Engineer: The target is a bacterial Nif11 domain-containing protein: MSAPLSDSQKDQILNDFIQLAQNDSQLKEEIKSSRNQDELISLAEQRGYHFDSLTLLRKWSEHTDFSQPTWMGWFSD

The starting antibody Fv, numbered sequentially along each chain, is: VH: EVQLVQSGAEVKKPGSSVKVSCKASGGAIISLLVSWVRQAPGQGLEWMGGILPALGRTNYAQKFQGRVTITADESTSTAYMELSSLRSEDTAVYYCARVDVLTERLDIWGQGTLVTVSS VL: NFMLTQPHSVSESPGKTVTISCTRSSGSITSNYIYWYQQRPGSAPTTVIYRNSNRASGVPDRFSGSIDSSSNSASLTISGLKTEDEADYYCQSYEGNTTAAVFGGGTKLTVL

Structure prediction before any mutation:
């Protein structure tokens, strides 16, 4: 029986989701339409990508730039 | 659905301390970025500081540096703001709020805690 | 580091349009996103606009946010004013690339 997903596994799932979005303009628009972190997590879950708020927080903390949308730039064209 | 519920109103004497609690439900406090904002009667909103419990990081407004301490207790899913050396001008409603990491807005607010400092 | 200056109060009749300004004292208004909050008496603030111009969930499209770099200001515009819009409104930004929030002084909107 597999253990619950580790933090590094969830981080990789988020990275995979970001990569998917970089090559899918429709998904990028759905992501940009998300109004909060909970909606983003739900959107990813519907696409089979299972990560949580803590995973987003870890990713956000690596690249935070409140003066610019740099972390959201992962989903840009 | 994340909710933030704060402790009740307090009356304090000058020179004492107050510790306001902010309990998260519908999500664990470890999963939040929490800011503390106060509002004196008839006045505007003033940011005091915040905490990112997952990384053990705090940030305090310069005005409150040395008087404010913000902590979190994962076991009770509760954040705390303690303000020391209270003065009458510290009379205010104190709010905790979640900073949404997607939009960076303060999107979920506690109901507020009135702290009255009087002799 | 910088201040956000708002008019103390604005008033207008139902059905009309108001604009609430938010002027940044130093550095460019475009350096950081602008957020707008509504606060009714006795209640916690709620988000109206995030990241300059995006409406929060449930906010009517008669609320809009904009940026004017030439005047170094942001604006909240409310058209088709209703009595329920009577509230205090705050703009907010962040200092540099930190989590330090800076609020404007607030504007009391009265709908006469």
């Amino acid at each position: 029986m597999s253990a619950p997903l580790s933090d590094s596994q969830k981080d990789q799932i988020l990275n995979d989701f970001i990569q998917l979005a970089q090559n899918d303009s429709q998904l990028k628009e759905e992501i940009k339409s998300s109004r909060n972190q909970d909606e983003l997590i739900s959107l990813a879950e519907q696409r089979g990508y299972h990560f949580d708020s803590l995973t987003l927080l870890r990713k956000w903390s690596e690249h935070t730039d409140f003066s610019q949308p740099t972390w959201m730039g992962w989903f840009s064209d | 659905e994340v909710q933030l519920v704060q402790s009740g109103a307090e009356v304090k004497k000058p020179g004492s301390s107050v510790k306001v609690s902010c309990k998260a439900s519908g999500g664990a406090i470890i999963s939040l970025l929490v800011s503390w904002v106060r509002q004196a009667p008839g006045q505007g909103l003033e940011w005091m500081g915040g905490i990112l419990p997952a990384l053990g990081r705090t940030n305090y407004a310069q005005k409150f540096q040395g008087r404010v301490t913000i902590t979190a207790d994962e076991s009770t899913s509760t954040a705390y703001m303690e303000l020391s050396s209270l003065r009458s001008e510290d009379t205010a409603v104190y709010y905790c709020a979640r900073v949404d990491v997607l939009t960076e807005r303060l999107d979920i607010w506690g109901q507020g805690t009135l702290v009255t400092v009087s002799s | 580091n910088f201040m956000l200056t708002q008019p103390h109060s604005v008033s207008e009749s139902p059905g009309k349009t108001v604009t609430i300004s938010c002027t940044r004292s130093s550095g460019s208004i475009t350096s950081n996103y602008i957020y707008w909050y509504q606060q009714r008496p006795g209640s916690a603030p709620t988000t109206v606009i995030y990241r300059n111009s995006n409406r929060a969930s449930g906010v009517p499209d008669r609320f809009s946010g904009s940026i004017d770099s030439s005047s170094n200001s942001a604006s909240l515009t409310i058209s088709g004013l209703k009595t329920e819009d009577e509230a205090d409104y705050y703009c907010q930004s962040y200092e540099g690339n930190t989590t330090a929030a800076v609020f404007g002084g607030g504007t009391k909107l009265t709908v006469l």

All structures and binding outcomes here are computed predictions, not measurements.

What does the first trial, VH D100->F, do?

Analyst: It is predicted to weaken binding severely. In CDR-H3, the aspartate rests against target N36 and Q37 and hydrogen-bonds to the Q37 backbone. With phenylalanine, the complex has no reliable arrangement, perhaps because a bulky ring cannot replace that polar link. The aspartate stays.

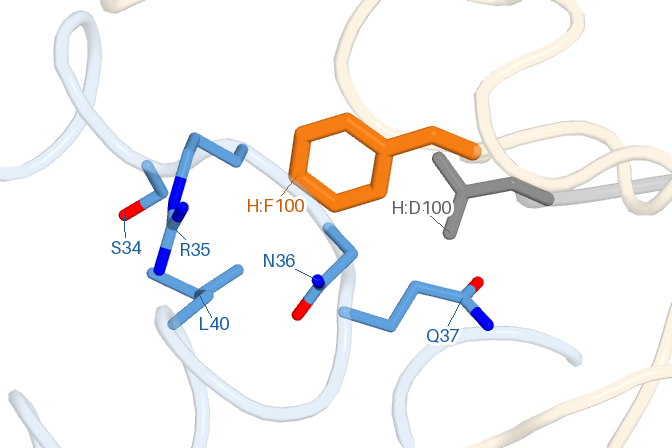
VH D100->F beside target N36 and Q37, with the old side chain gray, the new one orange and target residues blue. Throughout, dashed lines are the polar contacts of just the one model drawn; the discussion ignores those that don't recur across predictions.

Engineer: What about VH S31->A in CDR-H1?

Analyst: It is predicted to be harmless, but brings no gain and is not kept. Serine grazes target S53, L54 and L57, while alanine settles against L54. The hydroxyl seems to matter little.

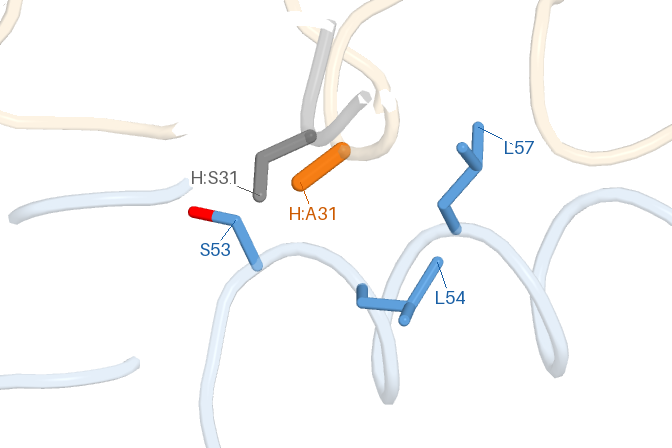
VH S31->A near target S53, L54 and L57.

Engineer: And VH L32->W/D100->Y?

Analyst: This variant is predicted to bind far worse and is dropped. VH L32 only brushes target L57, whereas VH D100 bonds to the target backbone. The new geometry is uncertain. Another ring at VH 100 is a plausible cause, but the tryptophan may contribute.

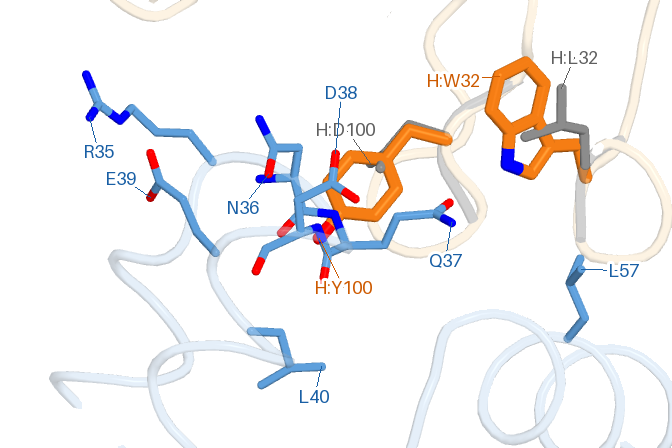
VH L32->W/D100->Y overlaid on the earlier pose, near target N36, Q37 and L57.

Engineer: How does VH R98->Y/VL N32->D fare?

Analyst: Affinity is expected to stay about level, so neither change is adopted. Tyrosine trades arginine's salt bridge with target D38 for a hydrogen bond to Q37. In CDR-L1, aspartate gives up faint contact with target F66 and S67. The salt bridge appears replaceable, at least in this pairing.

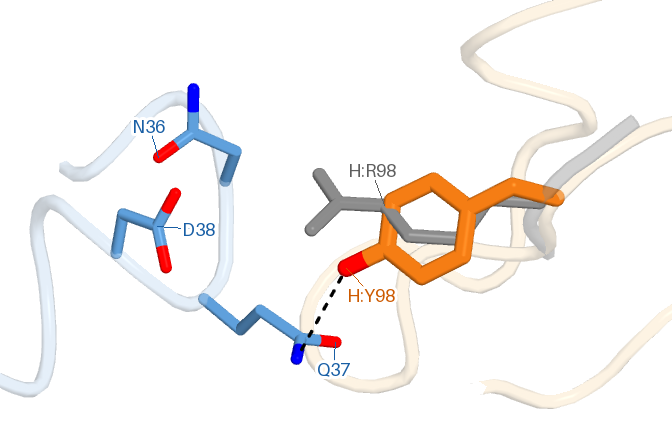
VH R98->Y beside target N36, Q37 and D38.

Engineer: What happens with VH L55->R/V101->L?

Analyst: The pair is predicted to strengthen binding and enters the working design. In CDR-H2, VH L55 hardly reaches target S61, while arginine hydrogen-bonds to it and to the target R58 backbone. Leucine at VH 101 keeps valine's backbone bonds to target Q37 and W71 and its packing against Q37, L57 and W60, and adds L56. VH L102 loses contact with target M72. Both the new bonds and the fuller hydrophobic packing could help; the trial does not separate them.

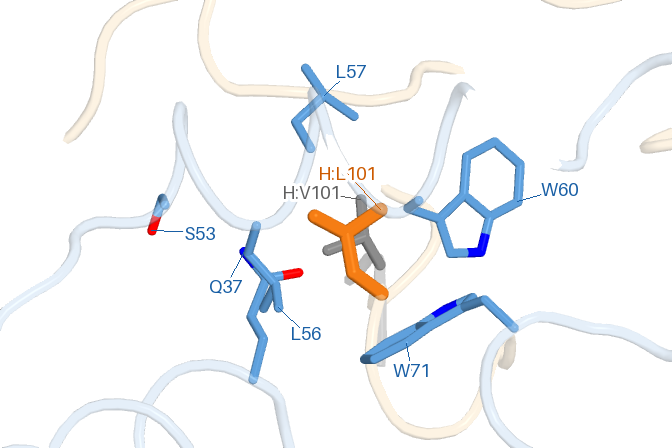
VH V101->L among target Q37, L56, L57, W60 and W71.

Engineer: On that background, what of VH D100->L/R105->Q?

Analyst: It is expected to reduce affinity and is set aside. The original residues hydrogen-bond to the backbones of target Q37 and R35, respectively. Leucine only skims that area, and glutamine makes no lasting contact. VH L101 also loses its bond to target Q37. New packing elsewhere, against target W71 and M72, apparently cannot compensate.

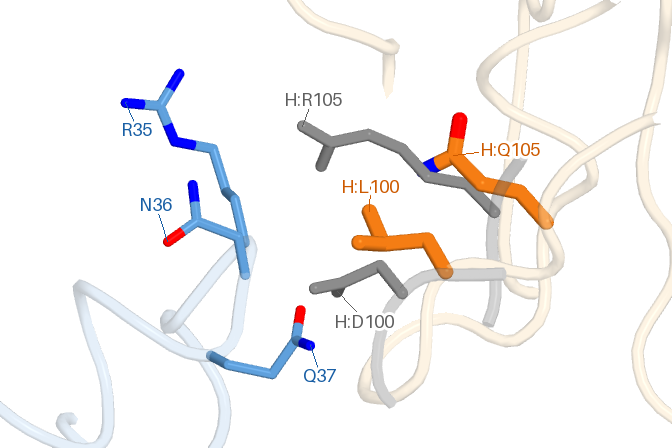
VH D100->L/R105->Q near target R35, N36 and Q37.

Engineer: And VH T103->S?

Analyst: Predicted binding is essentially unchanged, and threonine stays. It lies at the fringe of target R35, and serine has no consistent contact. Some packing shifts elsewhere, but this CDR-H3 side chain seems peripheral.

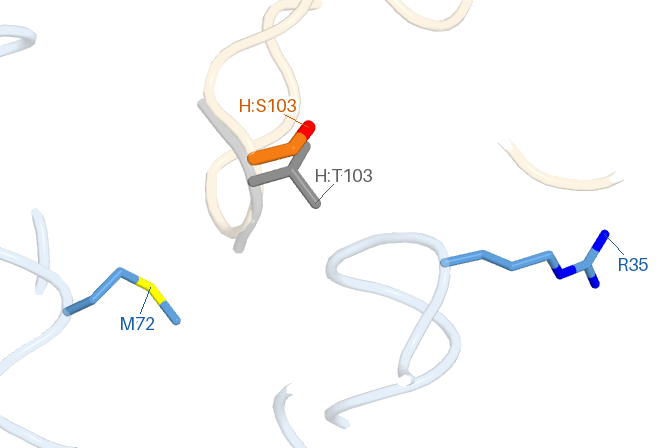
VH T103->S near target R35 and M72.

Engineer: What does VH R98->Y/D100->H do?

Analyst: It is predicted to be very harmful and is rejected. It replaces the side chains that bond to target D38 and the Q37 backbone, and no dependable docking emerges. Since the tyrosine is tolerated in another pairing, suspicion falls on losing VH D100, though histidine is not tested alone.

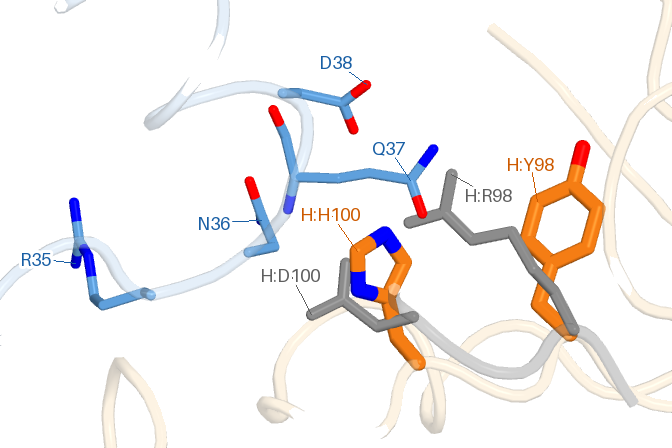
VH R98->Y/D100->H superimposed on the earlier pose, beside target N36, Q37 and D38.

Engineer: How about VH R105->L?

Analyst: The change is predicted to be neutral and is not retained. The hydrogen bond to the target R35 backbone disappears, while VH 105 makes no stable contact in its place and VL N97 gains one with target S67. That bond looks dispensable, which suggests VH D100->L is the costlier half of the earlier pair.

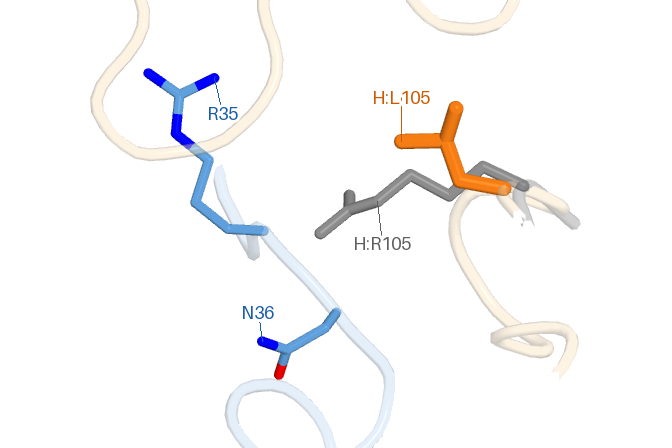
VH R105->L beside target R35 and N36.

Engineer: And VH E104->M, also in CDR-H3?

Analyst: This is expected to enhance affinity, so it joins the working design. Glutamate hydrogen-bonds to target W60, whereas methionine lies against it. A flexible, nonpolar chain may suit the indole ring better than a charge that must shed water. VL Y33 also gains a hydrogen bond to target D77, and VL R51 gains contact with target W71.

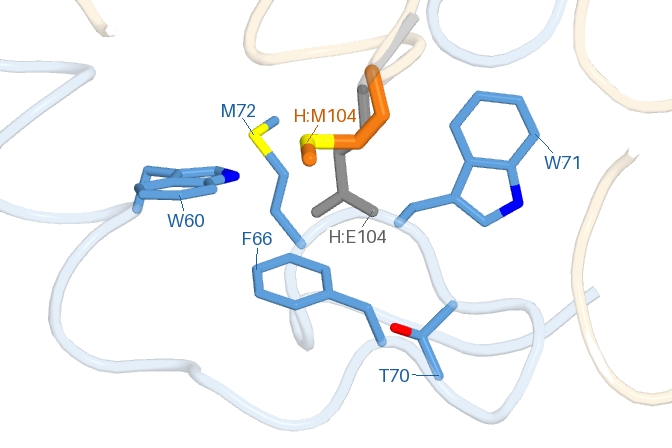
VH E104->M among target W60, F66 and W71.

Engineer: What about VL N97->Y in CDR-L3?

Analyst: Binding is predicted to weaken sharply, so asparagine remains. It touches target D65 and forms a backbone-to-backbone hydrogen bond with F66. Tyrosine contacts target D65 and S67 but lacks that bond, possibly because accommodating the ring displaces the loop.

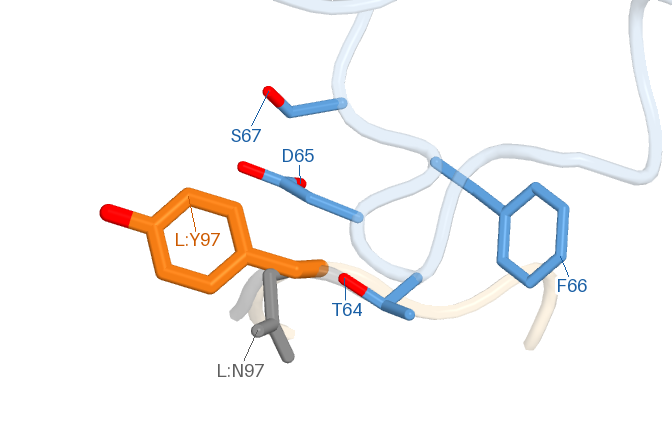
VL N97->Y beside target D65, F66 and S67.

Engineer: And VL Y33->P in CDR-L1?

Analyst: A large drop in affinity is expected, and the change is discarded. Tyrosine lies against target P69 and hydrogen-bonds to D77. Proline keeps neither interaction, presumably for want of reach and a hydroxyl, and it may also distort the backbone.

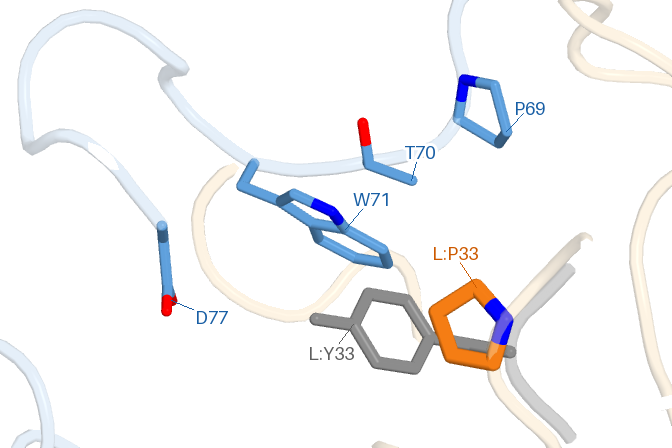
VL Y33->P near target P69 and D77.

Engineer: What comes of VH L52->I in CDR-H2?

Analyst: It is predicted to be helpful and is carried forward. Both isomers sit against target L57 and W60, so the contacts do not explain the gain.

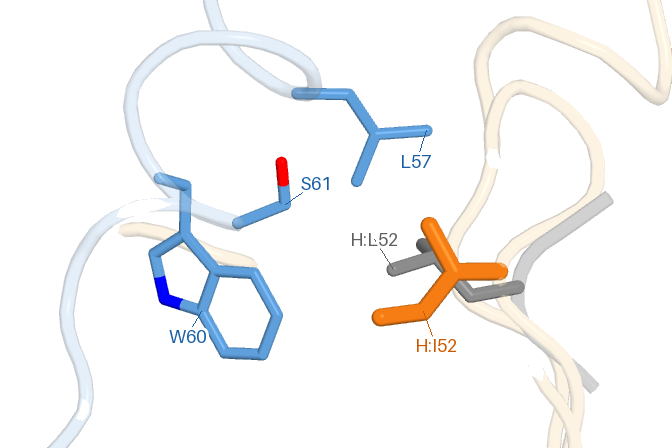
VH L52->I beside target L57, W60 and S61.

Engineer: How does VH L102->D fare?

Analyst: It is predicted to bind much worse, so leucine stays. That CDR-H3 side chain nestles among target S34, N36, L40, W71 and M72. With aspartate, the binder cannot be placed with confidence. Burying a charge among the hydrophobic members of that group is probably costly.

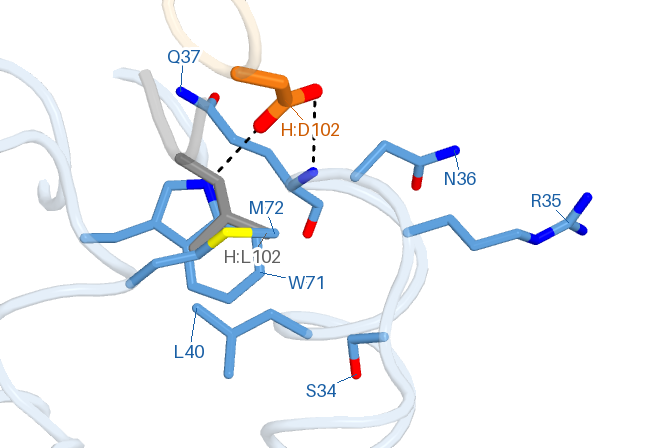
VH L102->D among target S34, N36, L40, W71 and M72.

Engineer: What about VL R51->T in CDR-L2?

Analyst: That is predicted to be harmful and is left out. Arginine forms a salt bridge with target D77, bonds to the T70 backbone and leans on W71. Threonine, apparently too short for these, merely brushes target P69. The bond between VL Y33 and target D77 goes too.

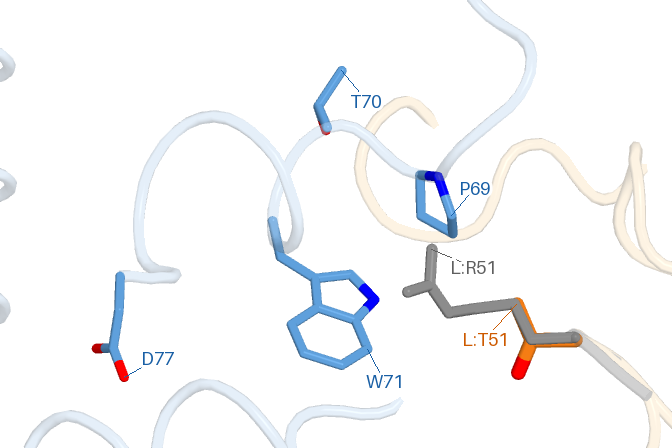
VL R51->T near target P69, T70, W71 and D77.

Engineer: And VH L102->N/VL R51->W?

Analyst: Together they are expected to reduce affinity, so the working design stands. Asparagine hydrogen-bonds with target S34 and W71 but loses leucine's packing against L40, W71 and M72. Tryptophan contacts target P69 and W71 but cannot form the D77 salt bridge, and VL Y33 loses its contacts. The new interactions seem not to repay the losses, though neither change can be blamed alone.

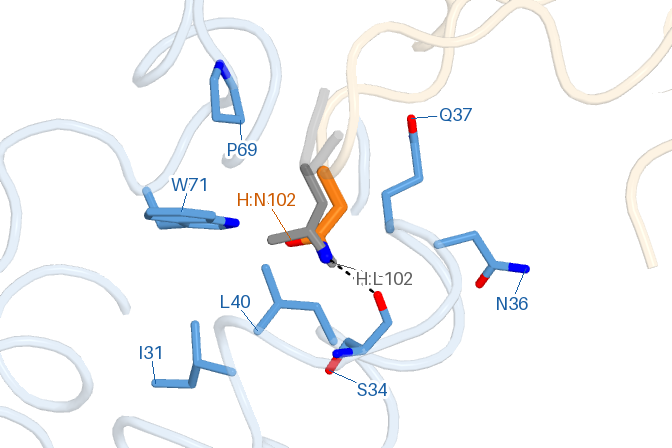
VH L102->N among target S34, N36, L40 and W71.

Engineer: Which design is best overall?

Analyst: The one carrying VH L52->I/L55->R/V101->L/E104->M. It is predicted to bind far better than the start, with a confidently modelled interface: VH: EVQLVQSGAEVKKPGSSVKVSCKASGGAIISLLVSWVRQAPGQGLEWMGGIIPARGRTNYAQKFQGRVTITADESTSTAYMELSSLRSEDTAVYYCARVDLLTMRLDIWGQGTLVTVSS VL: NFMLTQPHSVSESPGKTVTISCTRSSGSITSNYIYWYQQRPGSAPTTVIYRNSNRASGVPDRFSGSIDSSSNSASLTISGLKTEDEADYYCQSYEGNTTAAVFGGGTKLTVL

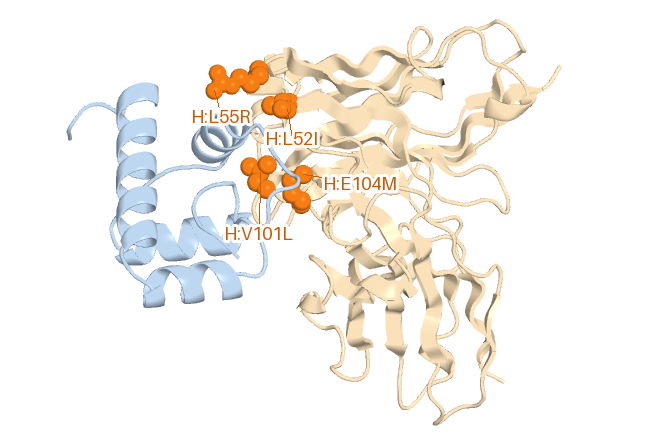
The final complex, with the target pale blue, the binder pale orange and side chains that differ from the start as orange spheres.

Engineer: What does this target want from a binder?

Analyst: The predictions favor nonpolar side chains around target L56, L57 and W60, supplied by VH I52, L101 and M104, with VH L102 against target L40, W71 and M72. VH R55 adds hydrogen bonds nearby, though its benefit is seen only together with VH L101.

They also favor specific polar links: VH D100 to the target Q37 backbone, and VL Y33 and VL R51 to target D77. Beside target D65, compact VL N97 is preferred to tyrosine.

They argue against rings, and probably leucine, at VH 100, aspartate and possibly other polar residues at VH 102, proline at VL 33, and shortening VL R51. VH 31, 103 and 105 tolerate the single changes tried, with no predicted gain.